Researcher: What makes this site hard to bind?

Modeller: It mixes two kinds of chemistry. The target is a bacterial HEAT repeat domain-containing protein, and the patch in question has greasy and aromatic side chains set among many acids, with a few basic residues nearby. A binder must bury nonpolar surface while giving the charged groups partners. The binder here is a nanobody, whose three CDR loops do most of the work. All the structures and outcomes we discuss are computed by a prediction model; none is a laboratory measurement.

Researcher: Here are the two starting chains, each numbered sequentially from its first residue.
Target: MKFKNAFAPTEDELREWAKDPDAEYPDEMSQDWDLILADFDMAPTLITLACEESPNRKFFISCLYILAGDCVRVGVRKAAIEKVENLFKLVPKDAPKDLQLWIKRSQILFEQPSSYEYQGWGYGDLAYNSDT
Starting nanobody: QVQLVESGGGLVQAGGSLRLSCAASGFTVSDYGMHWYRQAPGKEREWVAAISWRRDEPHYADSVKGRFTISRDNAKNTVYLQMNSLKPEDTAVYYCNVLLKDYYLKKVFYWGQGTQVTVSS

Predicted structure:
């Protein structure tokens, strides 16, 4: 699948991509596409798609972990923390449990930024770890 | 503040080799994905190679696979592009690039000044 602009894909493009379990990242994004999509302009779309059933829905949650982690990865960024906390209000109360866990884990991270660990937050691998 | 300084460009005959360097300051190269792009006269800037932040894993455009090698020296805060088997089509200004996030997590692209590579037939 080809994107019109892989730096700012549309929700419909991402929904189509999410349905293909063999889909690859755009070539110019390689390993960094989740880092690029982990921003506040994309976050409402990431939440919407994380709530939809698809083979690749966990990718959207991994972008949300990266976004929350970036608030503390290179210094604690209080303004960014507040923006992520406002994003929690967009998550439906009946959202999937793994997305609700993202909220809980992010709140713990913001209370204790020293708990940041590179694999889970910097790679977004916590999206694939539902233990708790 | 953030700077990227490319070097190592020059004039080389087809089939020759060059090694480009990108010296970074104001950030740590091991914390971010680092990229090489190139721009030939009258053409749009095109992506050439990347080295992943997370796995130190290289990726290449099809036009340069098997000929170019991207690498990183974290102690020198420097990224390299080894270019072998150069072709006249590789003639371009080569830029290194990084995507950073500012204090508000807004994406900011930083580019070097570029280094000219000219491959004569």
């Amino acid at each position: 699948m080809k994107f019109k602009n892989a730096f700012a894909p549309t929700e419909d493009e991402l929904r189509e991509w999410a349905k293909d379990p063999d889909a690859e990242y755009p070539d110019e994004m390689s390993q960094d596409w989740d880092l690029i999509l982990a921003d506040f302009d994309m976050a409402p779309t990431l939440i919407t798609l994380a709530c939809e059933e698809s083979p690749n829905r966990k990718f959207f949650i991994s972008c949300l972990y990266i976004l929350a982690g970036d608030c503390v990865r290179v210094g604690v960024r209080k303004a960014a923390i507040e923006k992520v906390e406002n994003l929690f209000k967009l998550v439906p109360k009946d959202a999937p449990k793994d997305l609700q866990l993202w909220i809980k884990r992010s709140q713990i991270l913001f209370e204790q930024p020293s708990s940041y660990e590179y694999q889970g937050w910097g790679y977004g691998d916590l999206a694939y770890n539902s233990d708790t | 503040q953030v700077q990227l300084v490319e070097s190592g460009g020059g004039l080389v005959q087809a089939g020759g080799s060059l090694r480009l360097s990108c010296a970074a300051s104001g950030f740590t190269v091991s914390d971010y994905g680092m990229h090489w792009y190139r721009q030939a006269p009258g053409k749009e800037r095109e992506w050439v190679a990347a080295i992943s932040w997370r796995r130190d894993e290289p990726h290449y455009a099809d036009s340069v696979k098997g000929r170019f090698t991207i690498s990183r020296d974290n102690a020198k805060n420097t990224v390299y592009l080894q270019m072998n088997s150069l072709k006249p089509e590789d003639t371009a200004v080569y830029y290194c690039n990084v995507l950073l996030k500012d204090y508000y997590l807004k994406k900011v692209f930083y580019w070097g000044q570029g280094t000219q590579v000219t491959v004569s037939s």
The first step pairs Trp53Ala in CDR2 with Leu99Val in CDR3. What happens when both side chains shrink?

Modeller: The modelled interface improves, and both mutations enter the parent. Trp53 packs on target Leu35, Arg73, Tyr118 and Gly122; Ala53 gives that up, and its backbone hydrogen-bonds to Asp32. Val99 keeps Leu99's packing on Ile36 and adds Phe7. Perhaps the bulky indole was a poor fit, but the pair can't be separated.

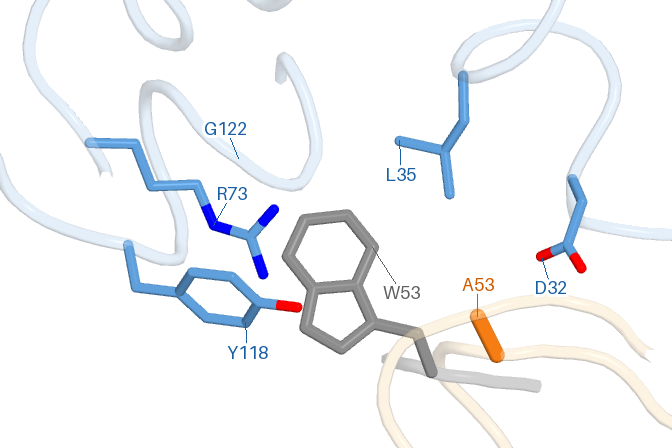
Close-up of Trp53Ala, old side chain gray, new one orange, with target Asp32, Leu35, Arg73, Tyr118 and Gly122 in blue. In every panel, a dashed line is a polar contact in that particular model; a bond that most other predictions lack is treated as absent in the text.

Researcher: Next come Tyr104Leu and Lys106Tyr, both in CDR3. One removes an aromatic ring, the other trades a positive charge for one.

Modeller: Together they make a better predicted binder, so the parent takes both. Leu104 packs on target Ala79, where Tyr104 made only slight contact. The larger change is at 106: the lysine hardly met Asp41, while Tyr106 packs on Phe40, Asp41 and Lys83 and hydrogen-bonds to Lys83. A plausible reason is that tyrosine offers both a ring and a polar group, without lysine's like charge near Lys83.

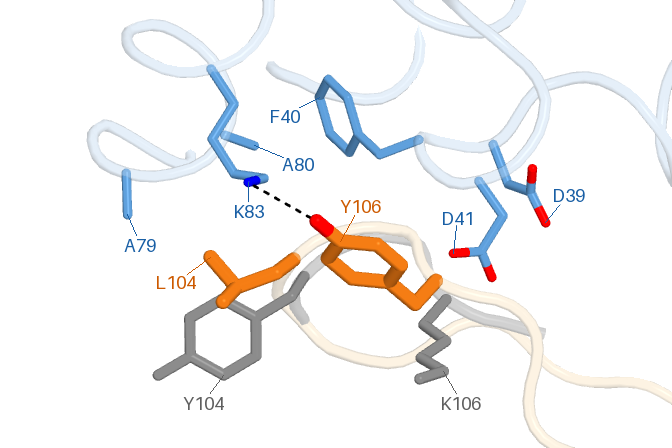
Close-up of Tyr104Leu and Lys106Tyr with target Asp39, Phe40, Asp41, Ala79, Ala80 and Lys83.

Researcher: Gly33Ile puts a branched nonpolar side chain into CDR1, where there was none. Does it fit?

Modeller: Predicted binding is stronger, and since this mutation stands alone, the gain is its own. Gly33 only grazes Asp32; Ile33 packs on target Met29, Asp32 and Ile36. Val99 loses its packing on Ile36, but the added nonpolar contact probably outweighs that. Ile33 joins the parent.

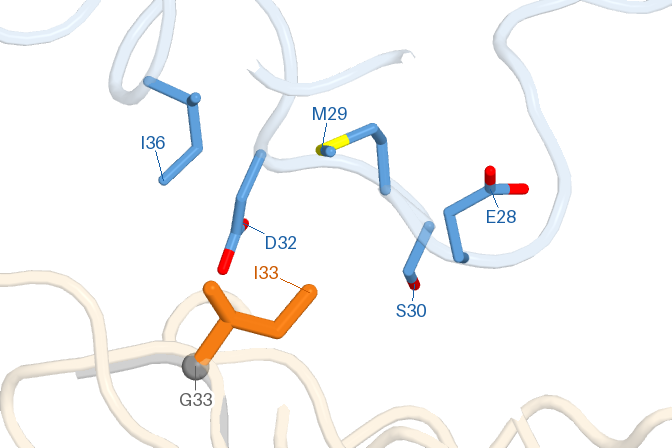
Close-up of Gly33Ile with target Glu28, Met29, Ser30, Asp32 and Ile36.

Researcher: The next step, Lys101Arg with Phe109Val, keeps the charge at one CDR3 position and trims an aromatic at another.

Modeller: The modelled interface deteriorates sharply, so the parent stays as it was. Arg101 keeps the salt bridge to target Asp70 and a hydrogen bond to the backbone of Ala38, but loses the one to Leu35's backbone. Val109 no longer holds Phe7, which Phe109 packs on. Either loss could matter; this step can't say which.

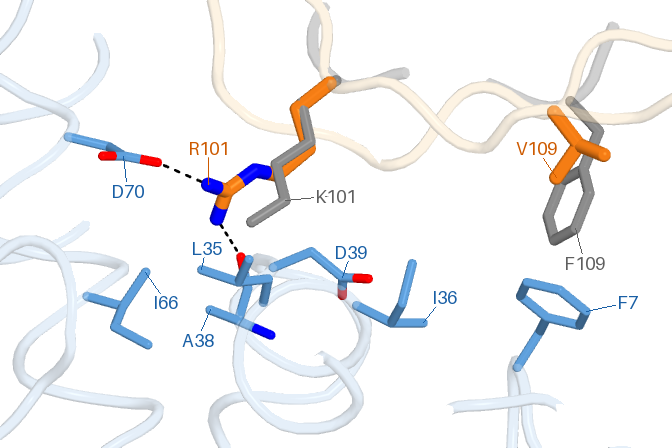
Close-up of Lys101Arg and Phe109Val with target Phe7, Leu35, Ile36, Ala38, Asp39, Ile66 and Asp70.

Researcher: Tyr103Leu swaps another CDR3 aromatic for an aliphatic side chain. Is the ring needed?

Modeller: Apparently not: predicted binding is about level, and the parent keeps Tyr103. That residue packs on target Arg77 and makes a backbone hydrogen bond to it. Leu103 has only faint contact with Arg77 and Ala80, so those interactions seem to contribute little in the model.

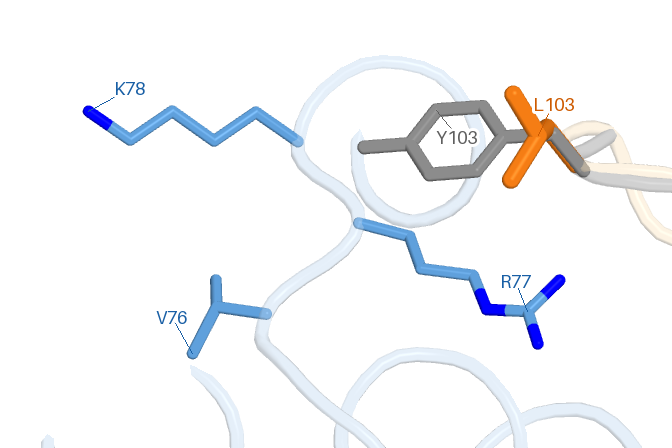
Close-up of Tyr103Leu with target Val76, Arg77 and Lys78.

Researcher: Now His35Asn in CDR1 comes with Phe109Trp in CDR3, a smaller polar group and a larger aromatic.

Modeller: This is a poorer predicted binder, and neither mutation is kept. His35 packs on target Phe7 and Glu28 and hydrogen-bonds to Glu28's backbone; Asn35 has just a light touch on Phe7. Trp109 still packs on Phe7, as Phe109 does. The contacts point toward the lost histidine, though the pairing leaves that unproven.

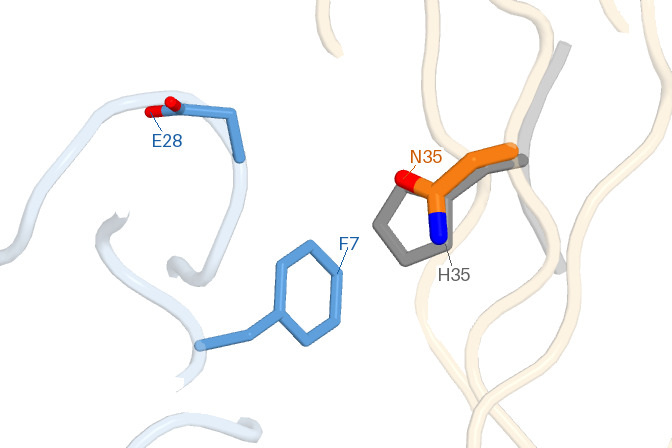
Close-up of His35Asn with target Phe7 and Glu28.

Researcher: Tyr106Trp tests one aromatic against another at a position already changed once.

Modeller: Predicted binding is weaker, and Tyr106 remains. Trp106 still packs on target Phe40, Asp41 and Lys83, but the hydrogen bond to Lys83 is gone. New contacts elsewhere, from Glu57 to Ser30 and from Val99 to Ile36, don't make up for it. The ring alone seems insufficient here; the polar group probably counts too.

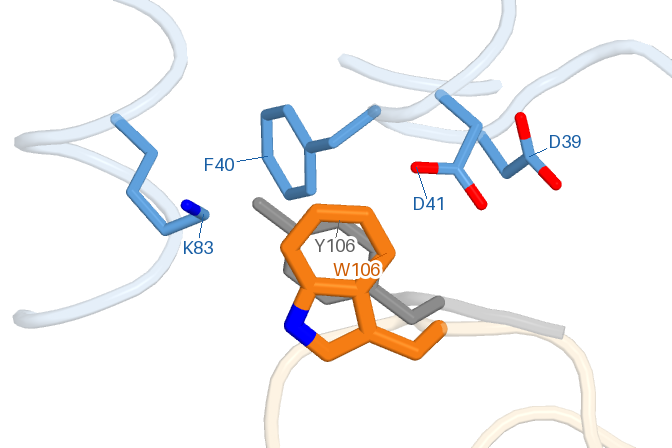
Close-up of Tyr106Trp with target Asp39, Phe40, Asp41 and Lys83.

Researcher: And Tyr106His, a smaller ring that is also polar?

Modeller: No real change in the modelled interface, so the parent stands. His106 packs on target Phe40 alone, but hydrogen-bonds to Asp41 in place of Lys83. One polar partner may be standing in for the other, which would fit the tryptophan result.

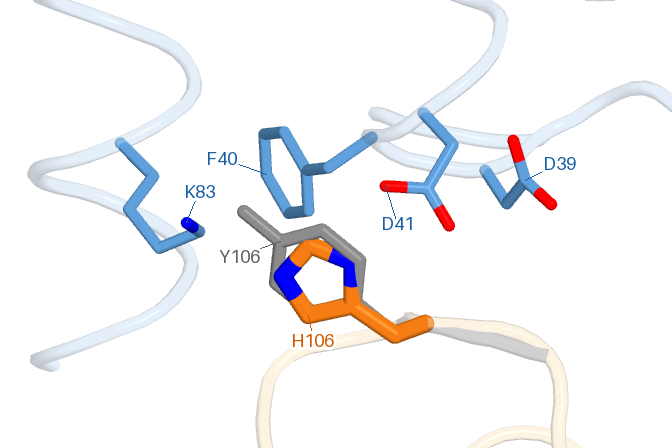
Close-up of Tyr106His with target Asp39, Phe40, Asp41 and Lys83.

Researcher: Lys101Trp, on its own, replaces a charge with a large aromatic in CDR3.

Modeller: The modelled interface deteriorates, and Lys101 stays. The lysine forms a salt bridge with target Asp70 and hydrogen bonds to the backbones of Leu35 and Ala38. Trp101 packs on Leu35 and Ile36 instead. That likely leaves Asp70 without its charged partner, a price the nonpolar contact doesn't cover.

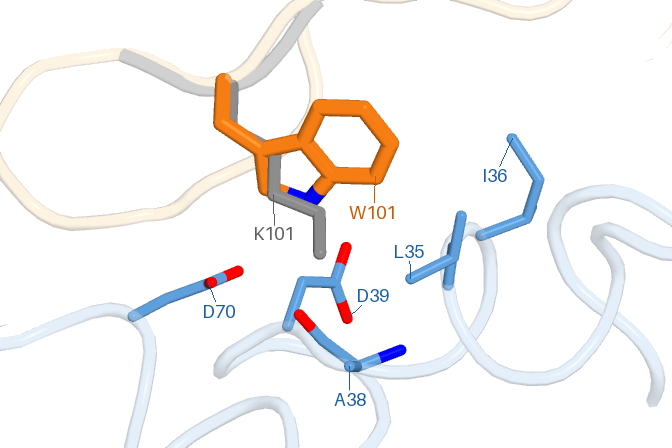
Close-up of Lys101Trp with target Leu35, Ile36, Ala38, Asp39 and Asp70.

Researcher: His35Gln and Leu105Phe arrive together: another polar swap in CDR1, and a bulkier nonpolar group in CDR3.

Modeller: Predicted binding is far weaker; the parent is unchanged. Gln35 keeps target Phe7 but loses Glu28. Phe105 touches the same residues as Leu105, namely Phe40, Leu67, Asp70, Cys71, Arg77 and Ala80, yet the backbone-to-backbone hydrogen bond with Phe40 disappears. So does Lys101's salt bridge to Asp70. The added bulk may disturb the loop, but the two mutations can't be told apart.

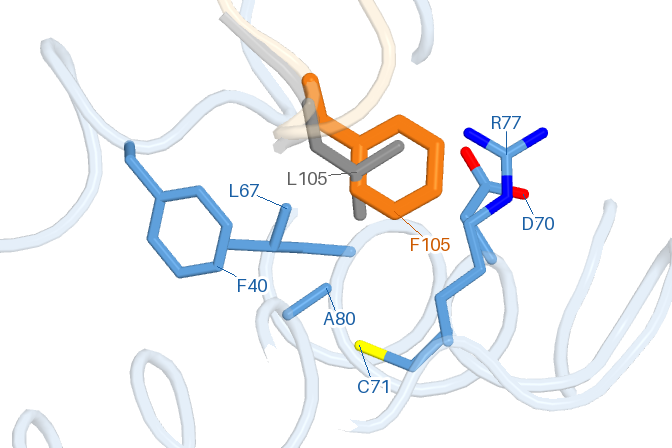
Close-up of Leu105Phe with target Phe40, Leu67, Asp70, Cys71, Arg77 and Ala80.

Researcher: What of Leu104Tyr with Leu105Gly? One restores the starting residue, the other removes a side chain.

Modeller: A much poorer predicted binder, so both leucines stay. Tyr104 still packs on target Ala79. Gly105 retains only slight contact with Asp39 and Phe40, giving up the whole nonpolar cluster that Leu105 covers. That loss is the likelier cause, though not an isolated one.

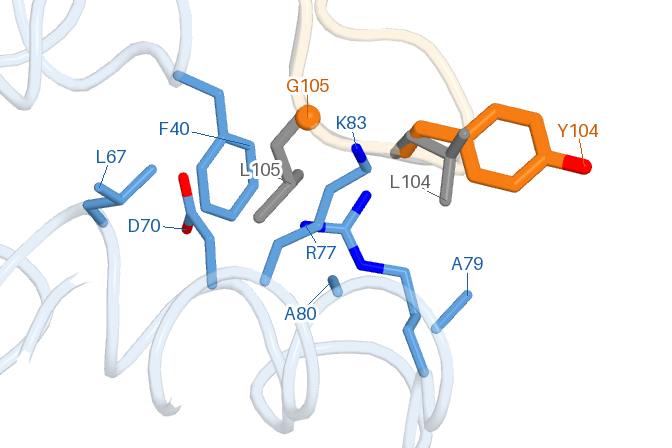
Close-up of Leu104Tyr and Leu105Gly with target Phe40, Leu67, Asp70, Arg77, Ala79, Ala80 and Lys83.

Researcher: Ala53Arg adds a charge in CDR2, while Lys107Val removes one in CDR3.

Modeller: The modelled interface is far worse, and the parent holds. Arg53 keeps the backbone hydrogen bond to target Asp32 and packs on Leu35, but sits close to Arg73, a like charge. Val107 still packs on Ile36 and Asp39 but loses Lys107's salt bridge to Asp39. Both changes look electrostatically unfavorable, and their shares are unknown.

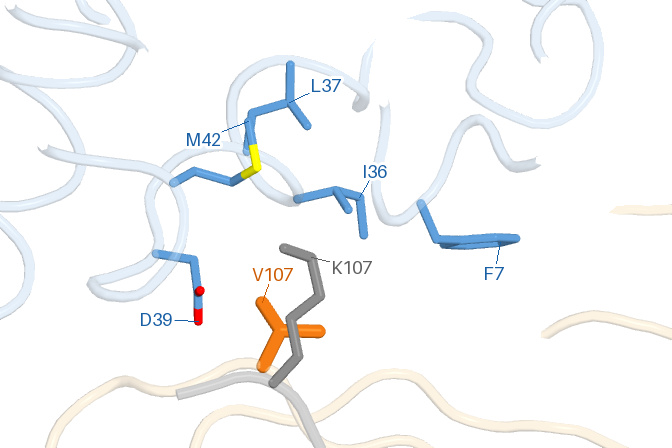
Close-up of Lys107Val with target Phe7, Ile36, Leu37, Asp39 and Met42.

Researcher: Then two CDR2 mutations, Ala50Ile and Arg55Ala. One side chain grows, the other shrinks.

Modeller: Predicted binding is weaker, and neither is adopted. Ile50 gains packing on target Glu28, Met29 and Ser30, whereas Arg55 had little contact to lose. Meanwhile Ile33 gives up Met29 and His59 its hydrogen bond to Ser30. The larger residue may be displacing its neighbors, but that is only a guess for a paired change.

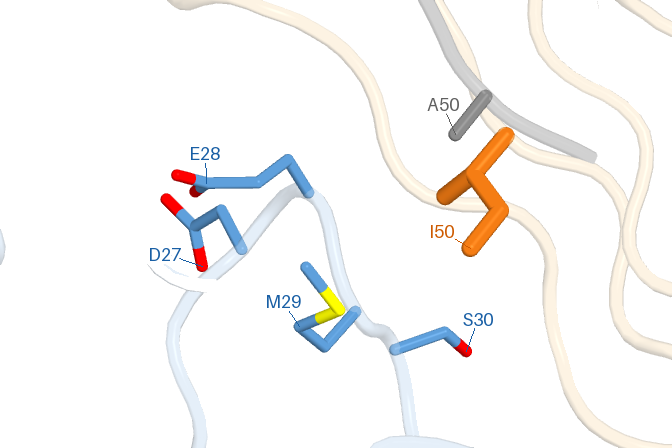
Close-up of Ala50Ile with target Asp27, Glu28, Met29 and Ser30.

Researcher: Ser52Lys and Arg54Lys put two lysines in CDR2, near several target acids.

Modeller: The result is a far poorer predicted binder; the parent keeps Ser52 and Arg54. Lys52 does gain a hydrogen bond to target Ser30. But Arg54 forms a salt bridge with Asp34, hydrogen-bonds to the backbones of Gln31 and Gly122, and packs on Leu35 and Tyr123; Lys54 keeps only Tyr123. Equal charge evidently doesn't guarantee equal contacts, though Lys52 may share the blame.

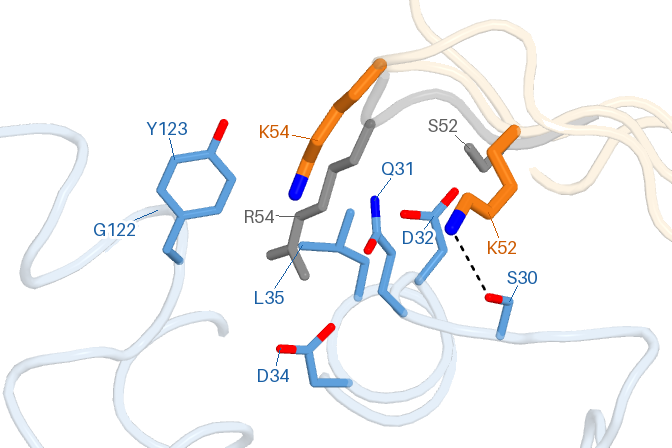
Close-up of Ser52Lys and Arg54Lys with target Ser30, Gln31, Asp32, Asp34, Leu35, Gly122 and Tyr123.

Researcher: Ala53Trp brings back the starting tryptophan, alongside Tyr106Gly.

Modeller: The modelled interface deteriorates badly, and the parent remains. Trp53 recovers its packing on target Leu35, Arg73, Tyr118 and Gly122, while Gly106 loses the ring contacts and the Lys83 hydrogen bond. The whole nanobody also shifts on the target, so individual contacts explain little here.

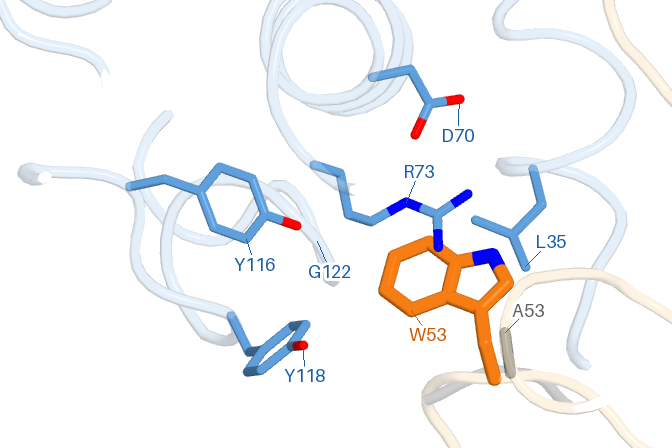
Close-up of Ala53Trp, the old binder laid onto the new pose, with target Leu35, Asp70, Arg73, Tyr116, Tyr118 and Gly122.

Researcher: Last pair: Tyr106Asp and Phe109Leu, both in CDR3.

Modeller: Predicted binding is much weaker, so neither enters the parent. Asp106 forms a salt bridge with target Lys83 but loses the packing on Phe40 and Asp41. Leu109 has no lasting hold on Phe7. Charge alone may be a poor substitute for Tyr106's mixed contact, but Phe109Leu could contribute equally.

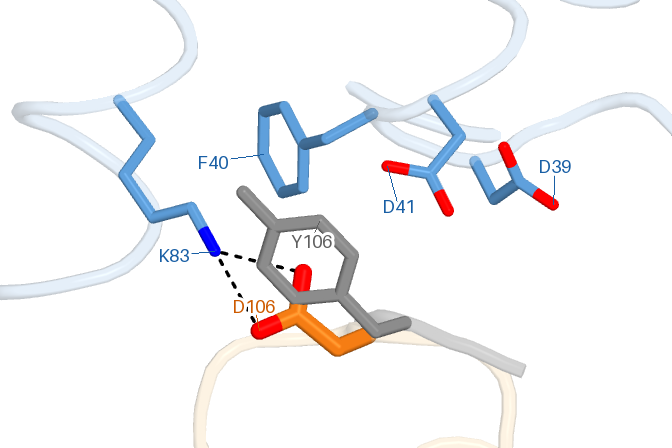
Close-up of Tyr106Asp with target Asp39, Phe40, Asp41 and Lys83.

Researcher: So which design leads overall?

Modeller: The parent from the Gly33Ile step, carrying Ile33, Ala53, Val99, Leu104 and Tyr106. It is a far better predicted binder than the start, with a confidently modelled interface.
Final nanobody: QVQLVESGGGLVQAGGSLRLSCAASGFTVSDYIMHWYRQAPGKEREWVAAISARRDEPHYADSVKGRFTISRDNAKNTVYLQMNSLKPEDTAVYYCNVVLKDYLLYKVFYWGQGTQVTVSS

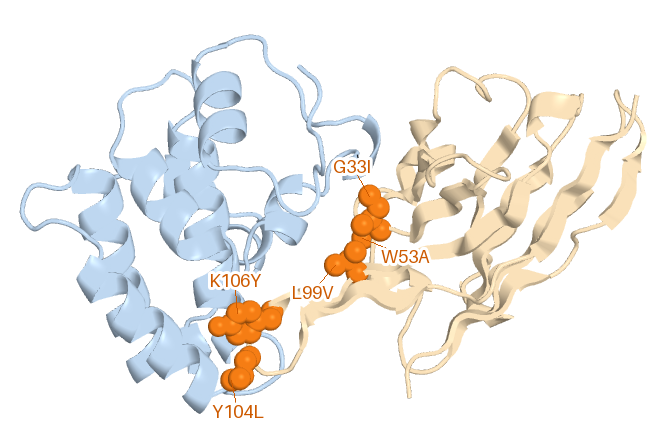
The whole final complex, target pale blue and nanobody pale orange, with side chains that differ from the start as orange spheres.

Researcher: What does this target want from a binder?

Modeller: The predictions favor a nonpolar core with charged anchors around it. The clearest lessons come from single mutations: isoleucine at 33 rather than glycine; lysine rather than tryptophan at 101, facing Asp70; and at 106 a ring with a polar group, where tyrosine and histidine are level and tryptophan is poorer. Position 103 tolerates leucine.

The rest comes from paired mutations and is less certain. Leu105 appears to suit the nonpolar cluster better than phenylalanine or glycine. Arg54 and Lys107 look worth keeping for Asp34 and Asp39, as does His35 for Glu28. An aromatic at 109 keeps contact with Phe7, which valine and leucine lose. A small residue seems to suit 53, and perhaps 50.

What to avoid is trading a matched charge for grease, or adding bulk merely because it makes new contacts: several mutations here gain packing and still give a weaker predicted interface.